Substitutions in a minibinder against a Bacteroidota rRNA adenine methyltransferase

Target methyltransferase: MPFDPTNPVIQLCVKGMEIEAKSPELAKDLFIQAWNLATTDVEKFTAAHYLARQQDSVAEKLDWDLRALQLALQSQDDSLTASYPSLYLNVGKGYEELDDPEQAKSYYQRALSYTHHLPTDGYGKMIKQGIESGLKRLMV

Starting binder, 66 residues: MKEEIKEIKSKLIIAKFFLYELEDSFEQMASDSGADSEIVKEVIDEKESARKRIEKYKKELEELAK

The binder's first helix lay across a hydrophobic patch formed by target Phe3, Pro5, Val14 and Met17, then passed a polar cluster of target His49, Tyr50 and Arg53. Both binder helices met the target stretch from Asp121 to Gln129, where a loop enters a helix. All structures and outcomes here come from computational prediction, and none was measured. Each trial modified the parent sequence, meaning the best design up to that point.

Trial 1 combined D32T, I39G and E42A, and computed binding went down. Binder Ala42 could not keep the salt bridge to target Lys125, and Gly39 gave up most of the packing against target Gln129. Position 32 had made little contact to begin with. Either loss could have mattered, as could glycine's tendency to destabilize helices.

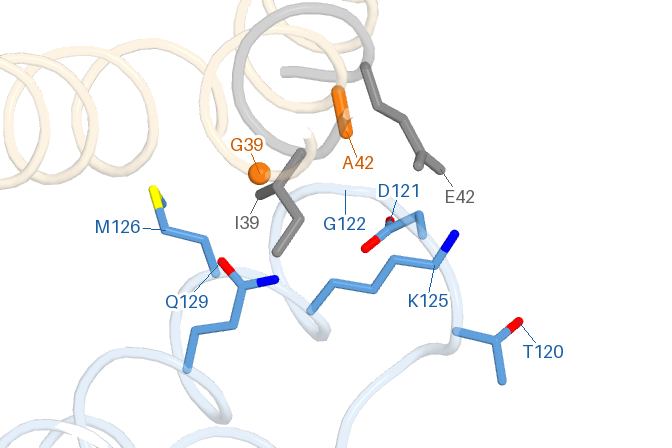
E42A and I39G near target Gly122, Lys125 and Gln129, with old side chains in gray, new ones in orange and target residues in blue. The close-ups each come from a single predicted structure, whose polar contacts are dashed; only those that persist from model to model count as bonds in the text.

In trial 2, E7L and I39R were predicted to weaken binding. Binder Leu7 reached target Met1, and Arg39 added a hydrogen bond to target Gln129 while still resting against it. These added contacts do not explain the decline.

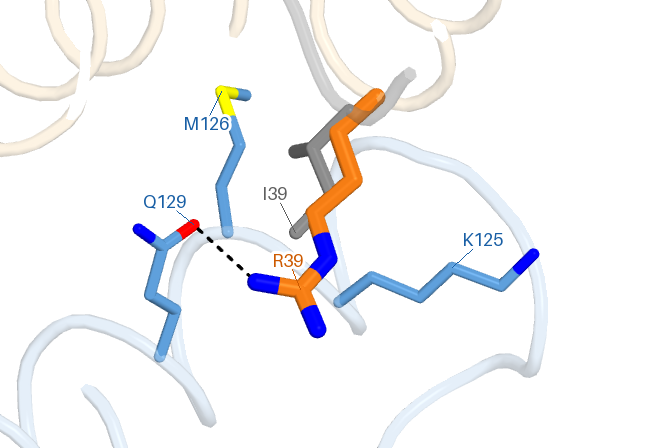
I39R beside target Lys125, Met126 and Gln129.

Trial 3, I13L with E46T, left computed binding about the same. Binder Leu13 stayed on the hydrophobic patch but lost target Ile10. Thr46 removed a negative charge near target Asp121 and kept the hydrogen bond to the Gly122 backbone, though not the one to Tyr123. Reduced repulsion may have offset the lost contacts.

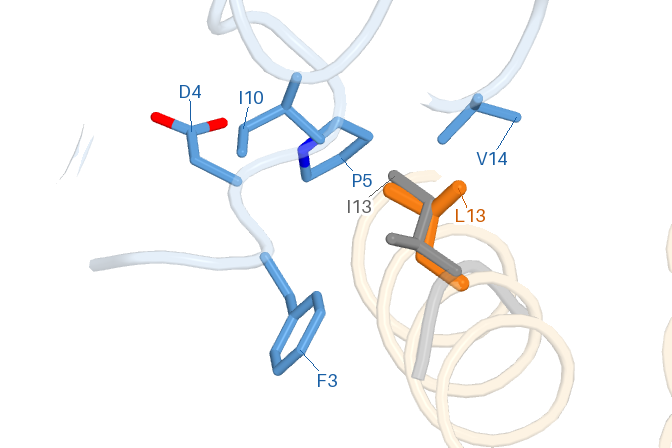
I13L among target Phe3, Pro5, Ile10 and Val14.

F17V and S33Y, in trial 4, made little difference to predicted binding. The smaller binder Val17 retained target Phe3 and Met17 but no longer reached Cys13 or Val14, while binder Tyr33 settled against target Gln129. A gain at one site may have balanced a loss at the other.

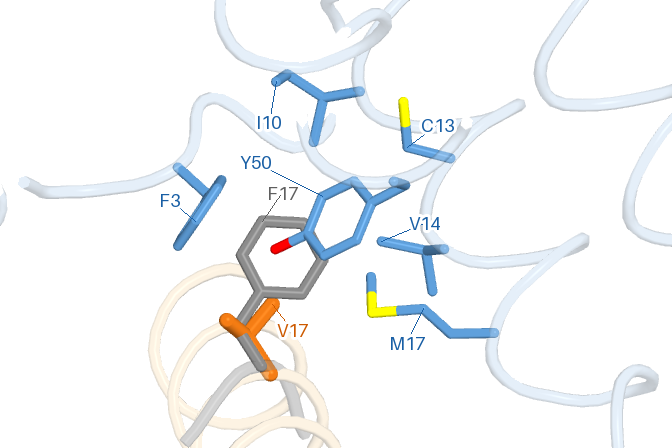
F17V facing target Phe3, Cys13, Val14 and Met17.

Trial 5 introduced S10L, F26I and I39N, and the design was predicted to bind more weakly. Binder Leu10 replaced serine's hydrogen bond to the target Phe3 backbone with packing. Asn39 hydrogen-bonded to target Gln129, and position 26 remained peripheral. Binder Glu21 also lost its bond to target Tyr50, so no single cause stood out.

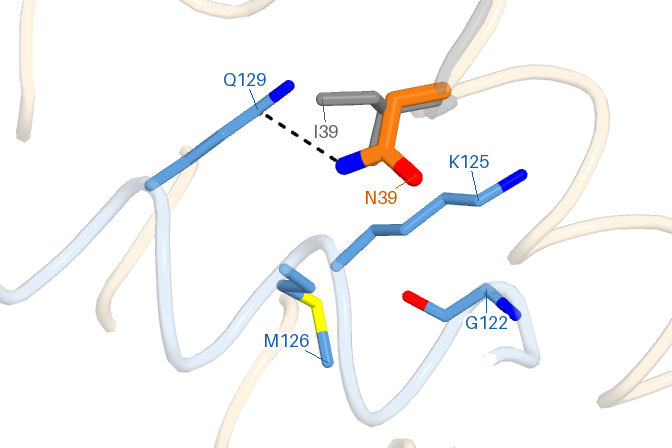
I39N alongside target Lys125, Met126 and Gln129.

With E21Y, L22A and E46Q in trial 6, computed binding went down sharply. Binder Glu21 had hydrogen-bonded to target His49 and Tyr50 and paired with Arg53. Tyrosine instead contacted target His49, Ser86 and Tyr123. Binder Ala22 lost leucine's hold on target Tyr123, and the binder shifted position. Gln46 preserved its bonds to the target backbone, making the other two substitutions the likelier causes.

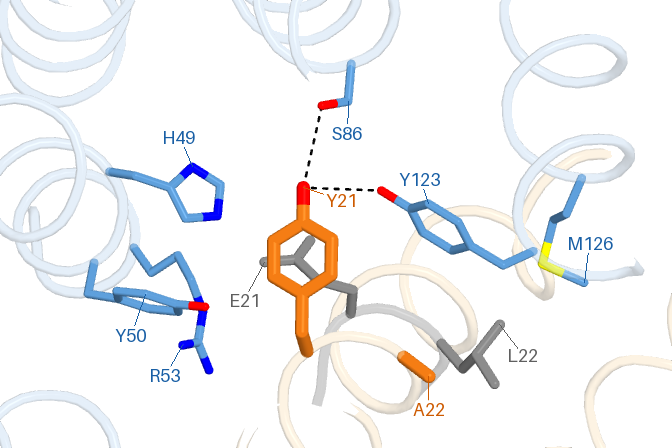
E21Y and L22A with target His49, Tyr50, Arg53 and Tyr123.

Trial 7 paired I13D with Y20F, and predicted binding held roughly steady. Binder Asp13 kept only target Val14 among isoleucine's partners, a surprisingly tolerated change on a hydrophobic patch. Phe20 preserved the ring's packing without the hydrogen bond to target Glu20, suggesting that the hydroxyl contributed little.

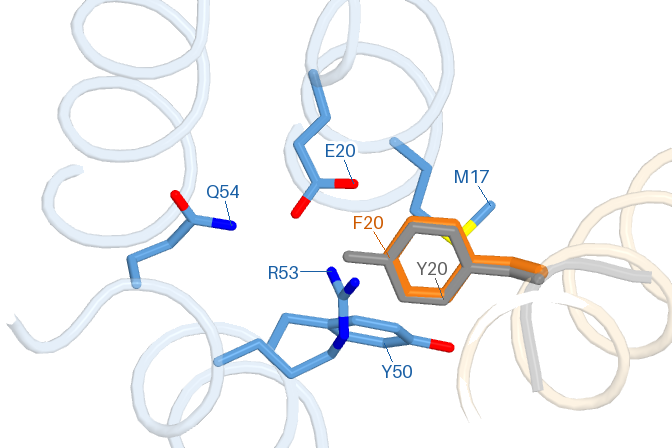
Y20F against target Met17, Glu20, Tyr50 and Arg53.

Y20A and M29F, in trial 8, were predicted to strengthen binding greatly. Binder Tyr20 had lain against target Met17, Glu20, Tyr50 and Arg53. With the ring gone, the backbone of Ala20 hydrogen-bonded to target Arg53. Binder Phe29 kept methionine's contact with target Met126 and extended to Gln129. Removing bulk may have let the arginine approach the helix while the new ring covered more surface, but neither substitution was tested alone. Both entered the parent sequence.

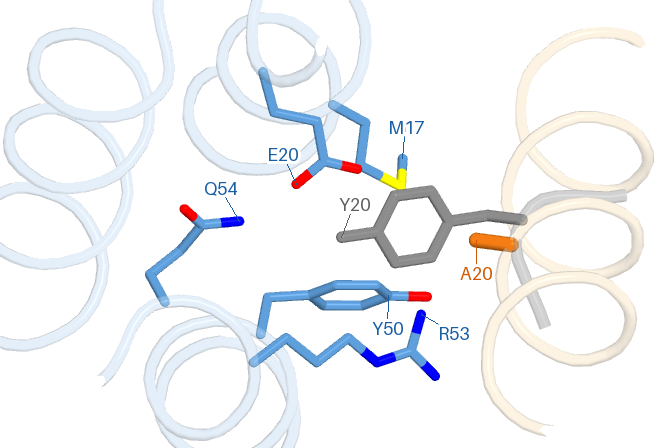
Y20A with target Met17, Glu20, Tyr50 and Arg53.

Trial 9 made I13T and I39V, with no appreciable change in computed binding. Binder Thr13 touched only target Phe3, while Val39 kept target Lys125 and added Gln129. Position 13 again appeared tolerant, despite isoleucine's broad contact with the patch.

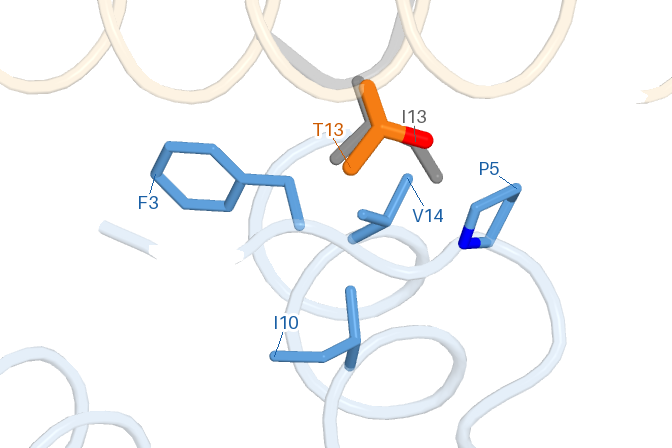
I13T near target Phe3, Pro5, Ile10 and Val14.

In trial 10, I39E and E46D were predicted to impair binding. Binder Glu39 lost the packing on target Lys125 and formed no lasting salt bridge in its place. The shorter Asp46 still bonded to the backbone of target Gly122 but not Tyr123. Threonine had lost that same bond without an overall penalty, so position 39 or aspartate's retained charge may have been responsible.

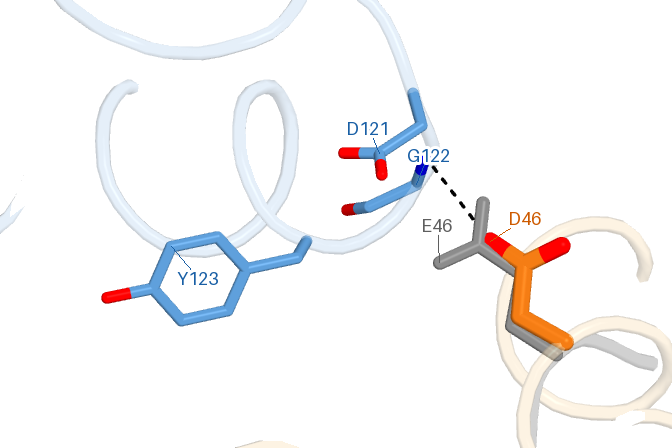
E46D beside target Asp121, Gly122 and Tyr123.

Trial 11 brought in I14M and F29Y, and computed binding went up. Binder Met14 rested on target Phe3, as isoleucine had. Tyr29 moved from target Met126 and Gln129 to Leu89 and Lys93 and hydrogen-bonded to Asn90, a site suited to a ring with a polar tip. That move plausibly drove the gain, although it was not isolated and binder Glu21 lost its salt bridge to target Arg53. This design became the parent sequence.

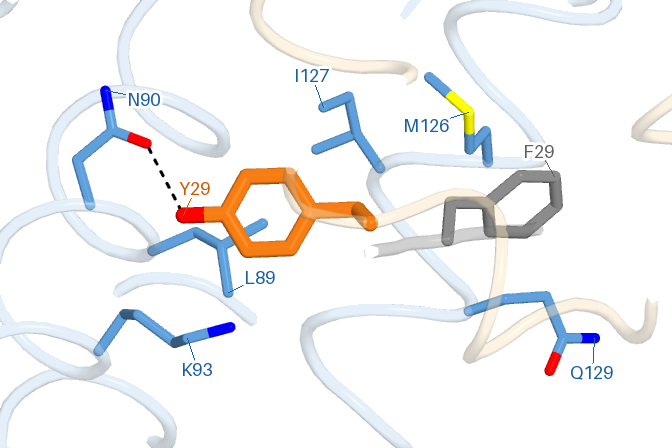
F29Y among target Leu89, Asn90, Lys93, Met126 and Gln129.

The design in trial 12, carrying L22M and Y29K, was predicted to bind more weakly. Binder Met22 maintained contact with target Tyr123, but Lys29 only grazed the target, losing the ring's packing and hydrogen bond. Binder Asp32 also switched its salt bridge from target Arg137 to Lys93. The result was consistent with a preference for an aromatic residue at position 29.

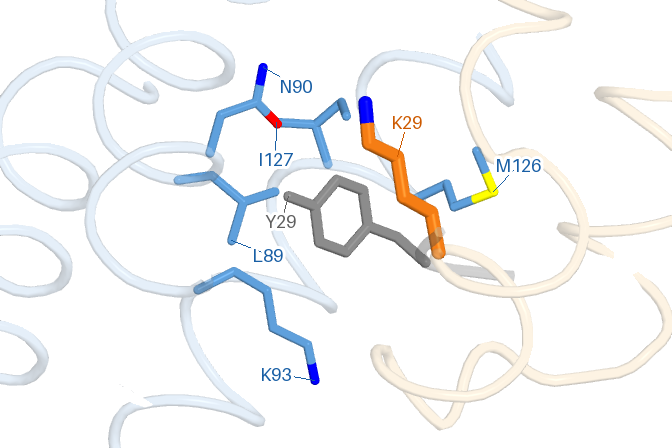
Y29K near target Leu89, Asn90, Lys93 and Met126.

Trial 13 combined I13L, F17Y and E46R, which were predicted to impair binding severely. Binder Arg46 gained a salt bridge to target Asp121 but lost the backbone bonds to Gly122 and Tyr123. Exposed amides at the start of a helix favor an acceptor, which arginine's side chain lacks. Binder Tyr17 also lost target Ile10, Cys13, Met17 and Thr46, perhaps because its hydroxyl fitted poorly there. Leu13 had been tolerated earlier, so the other two were the likelier causes.

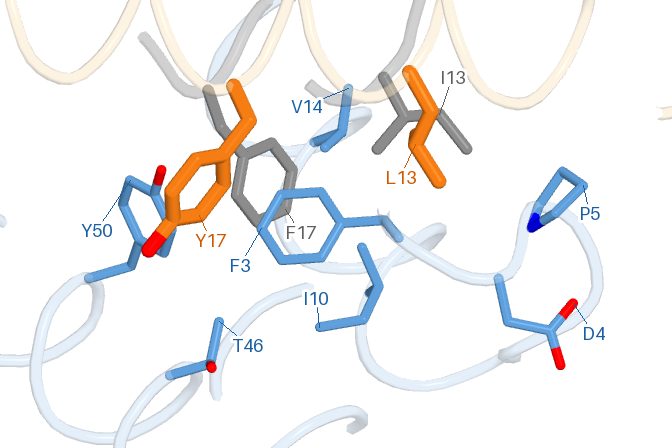
F17Y and I13L with target Phe3, Ile10, Val14, Thr46 and Tyr50.

After E21H, Q28D and I39V in trial 14, computed binding fell steeply. Binder His21 kept target Tyr123 but lost the hydrogen bond to His49. Asp28 gained a salt bridge to target Arg53, and Val39 kept isoleucine's partners. As in trial 6, suspicion fell on the removal of binder Glu21, though it was never replaced alone.

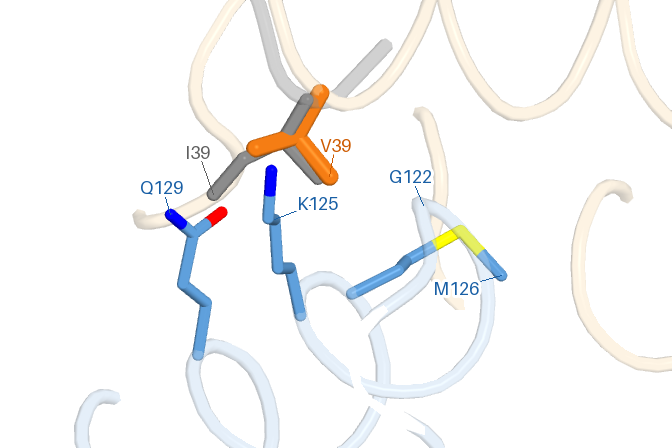
I39V against target Lys125, Met126 and Gln129.

Trial 15, K16E with D24F, left predicted binding essentially unchanged. Binder Glu16 and Phe24 gave up salt bridges to target Glu18 and Arg53, respectively, and Glu16 put like charges together. Compensation may have come from Phe24 lying against target Arg53 and Lys61, and from binder Lys58 pairing with target Glu18.

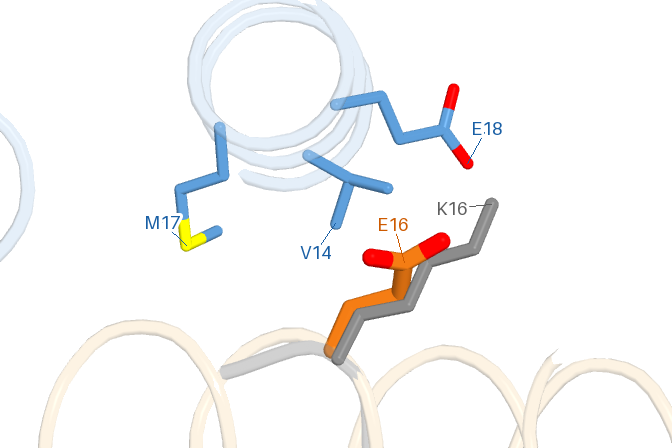
K16E beside target Val14, Met17 and Glu18.

In trial 16, M14A, D24H and S25A gave a design predicted to bind more tightly. Binder Ala14, His24 and Ala25 still touched target Phe3, Arg53 and Tyr123, respectively, although position 24 lost its salt bridge. Nearby, binder Phe18 regained target Tyr123, Ala20 recovered its backbone bond to target Arg53, and Glu21 moved a hydrogen bond from target Tyr123 to Tyr50. The small, helix-favoring alanines may have helped the helix seat itself. All three substitutions passed into the parent sequence.

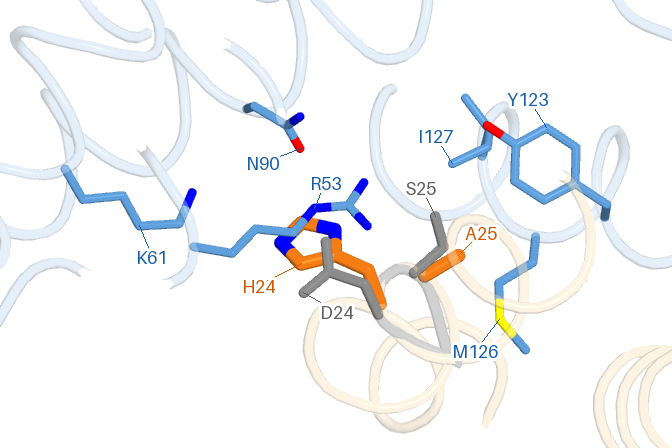
S25A and D24H near target Arg53, Lys61, Tyr123 and Met126.

Trial 17 tested S10T and E46Q, and computed binding stayed about level. Binder Thr10 traded the backbone hydrogen bond to target Phe3 for packing. Gln46 kept the bonds to the target Gly122 and Tyr123 backbone and replaced the repulsion from Asp121 with a hydrogen bond, suggesting that this position did not need a charge.

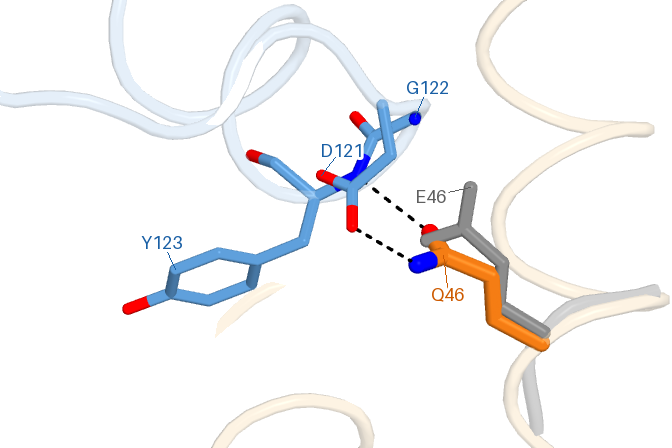
E46Q with target Asp121, Gly122 and Tyr123.

The best design came from trial 16 and differed from the start by I14A, Y20A, D24H, S25A and M29Y. It was predicted to bind far more tightly than the starting binder, and its interface was modelled with confidence.

Final binder: MKEEIKEIKSKLIAAKFFLAELEHAFEQYASDSGADSEIVKEVIDEKESARKRIEKYKKELEELAK

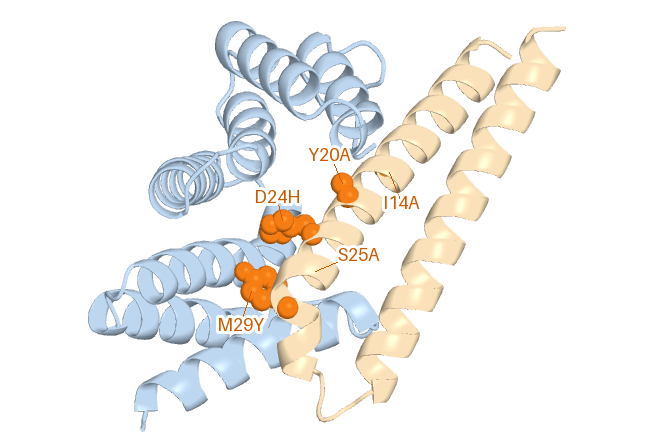
The final complex, with the target in pale blue, the binder in pale orange and side chains that differ from the start as orange spheres.

The predictions favor a binder with small residues at positions 14, 20 and 25, glutamate at 21 to engage target His49, Tyr50 and Arg53, and tyrosine at 29 to reach target Leu89, Asn90 and Lys93. They also favor nonpolar side chains at binder position 17 for the target Phe3 patch, at 22 for target Tyr123, and at 39 for target Lys125 and Met126. Position 46 appears to need a hydrogen-bond acceptor for the target backbone around Gly122, while positions 13 and 24 allow more variety.

Because substitutions came in groups, these preferences are inferences. Designs predicted to bind more weakly included those that replaced binder Glu21, put lysine at 29, combined tyrosine at 17 with arginine at 46, or placed glycine or a polar residue at 39. A new salt bridge did not rescue computed binding when existing packing or hydrogen bonds were given up along with it.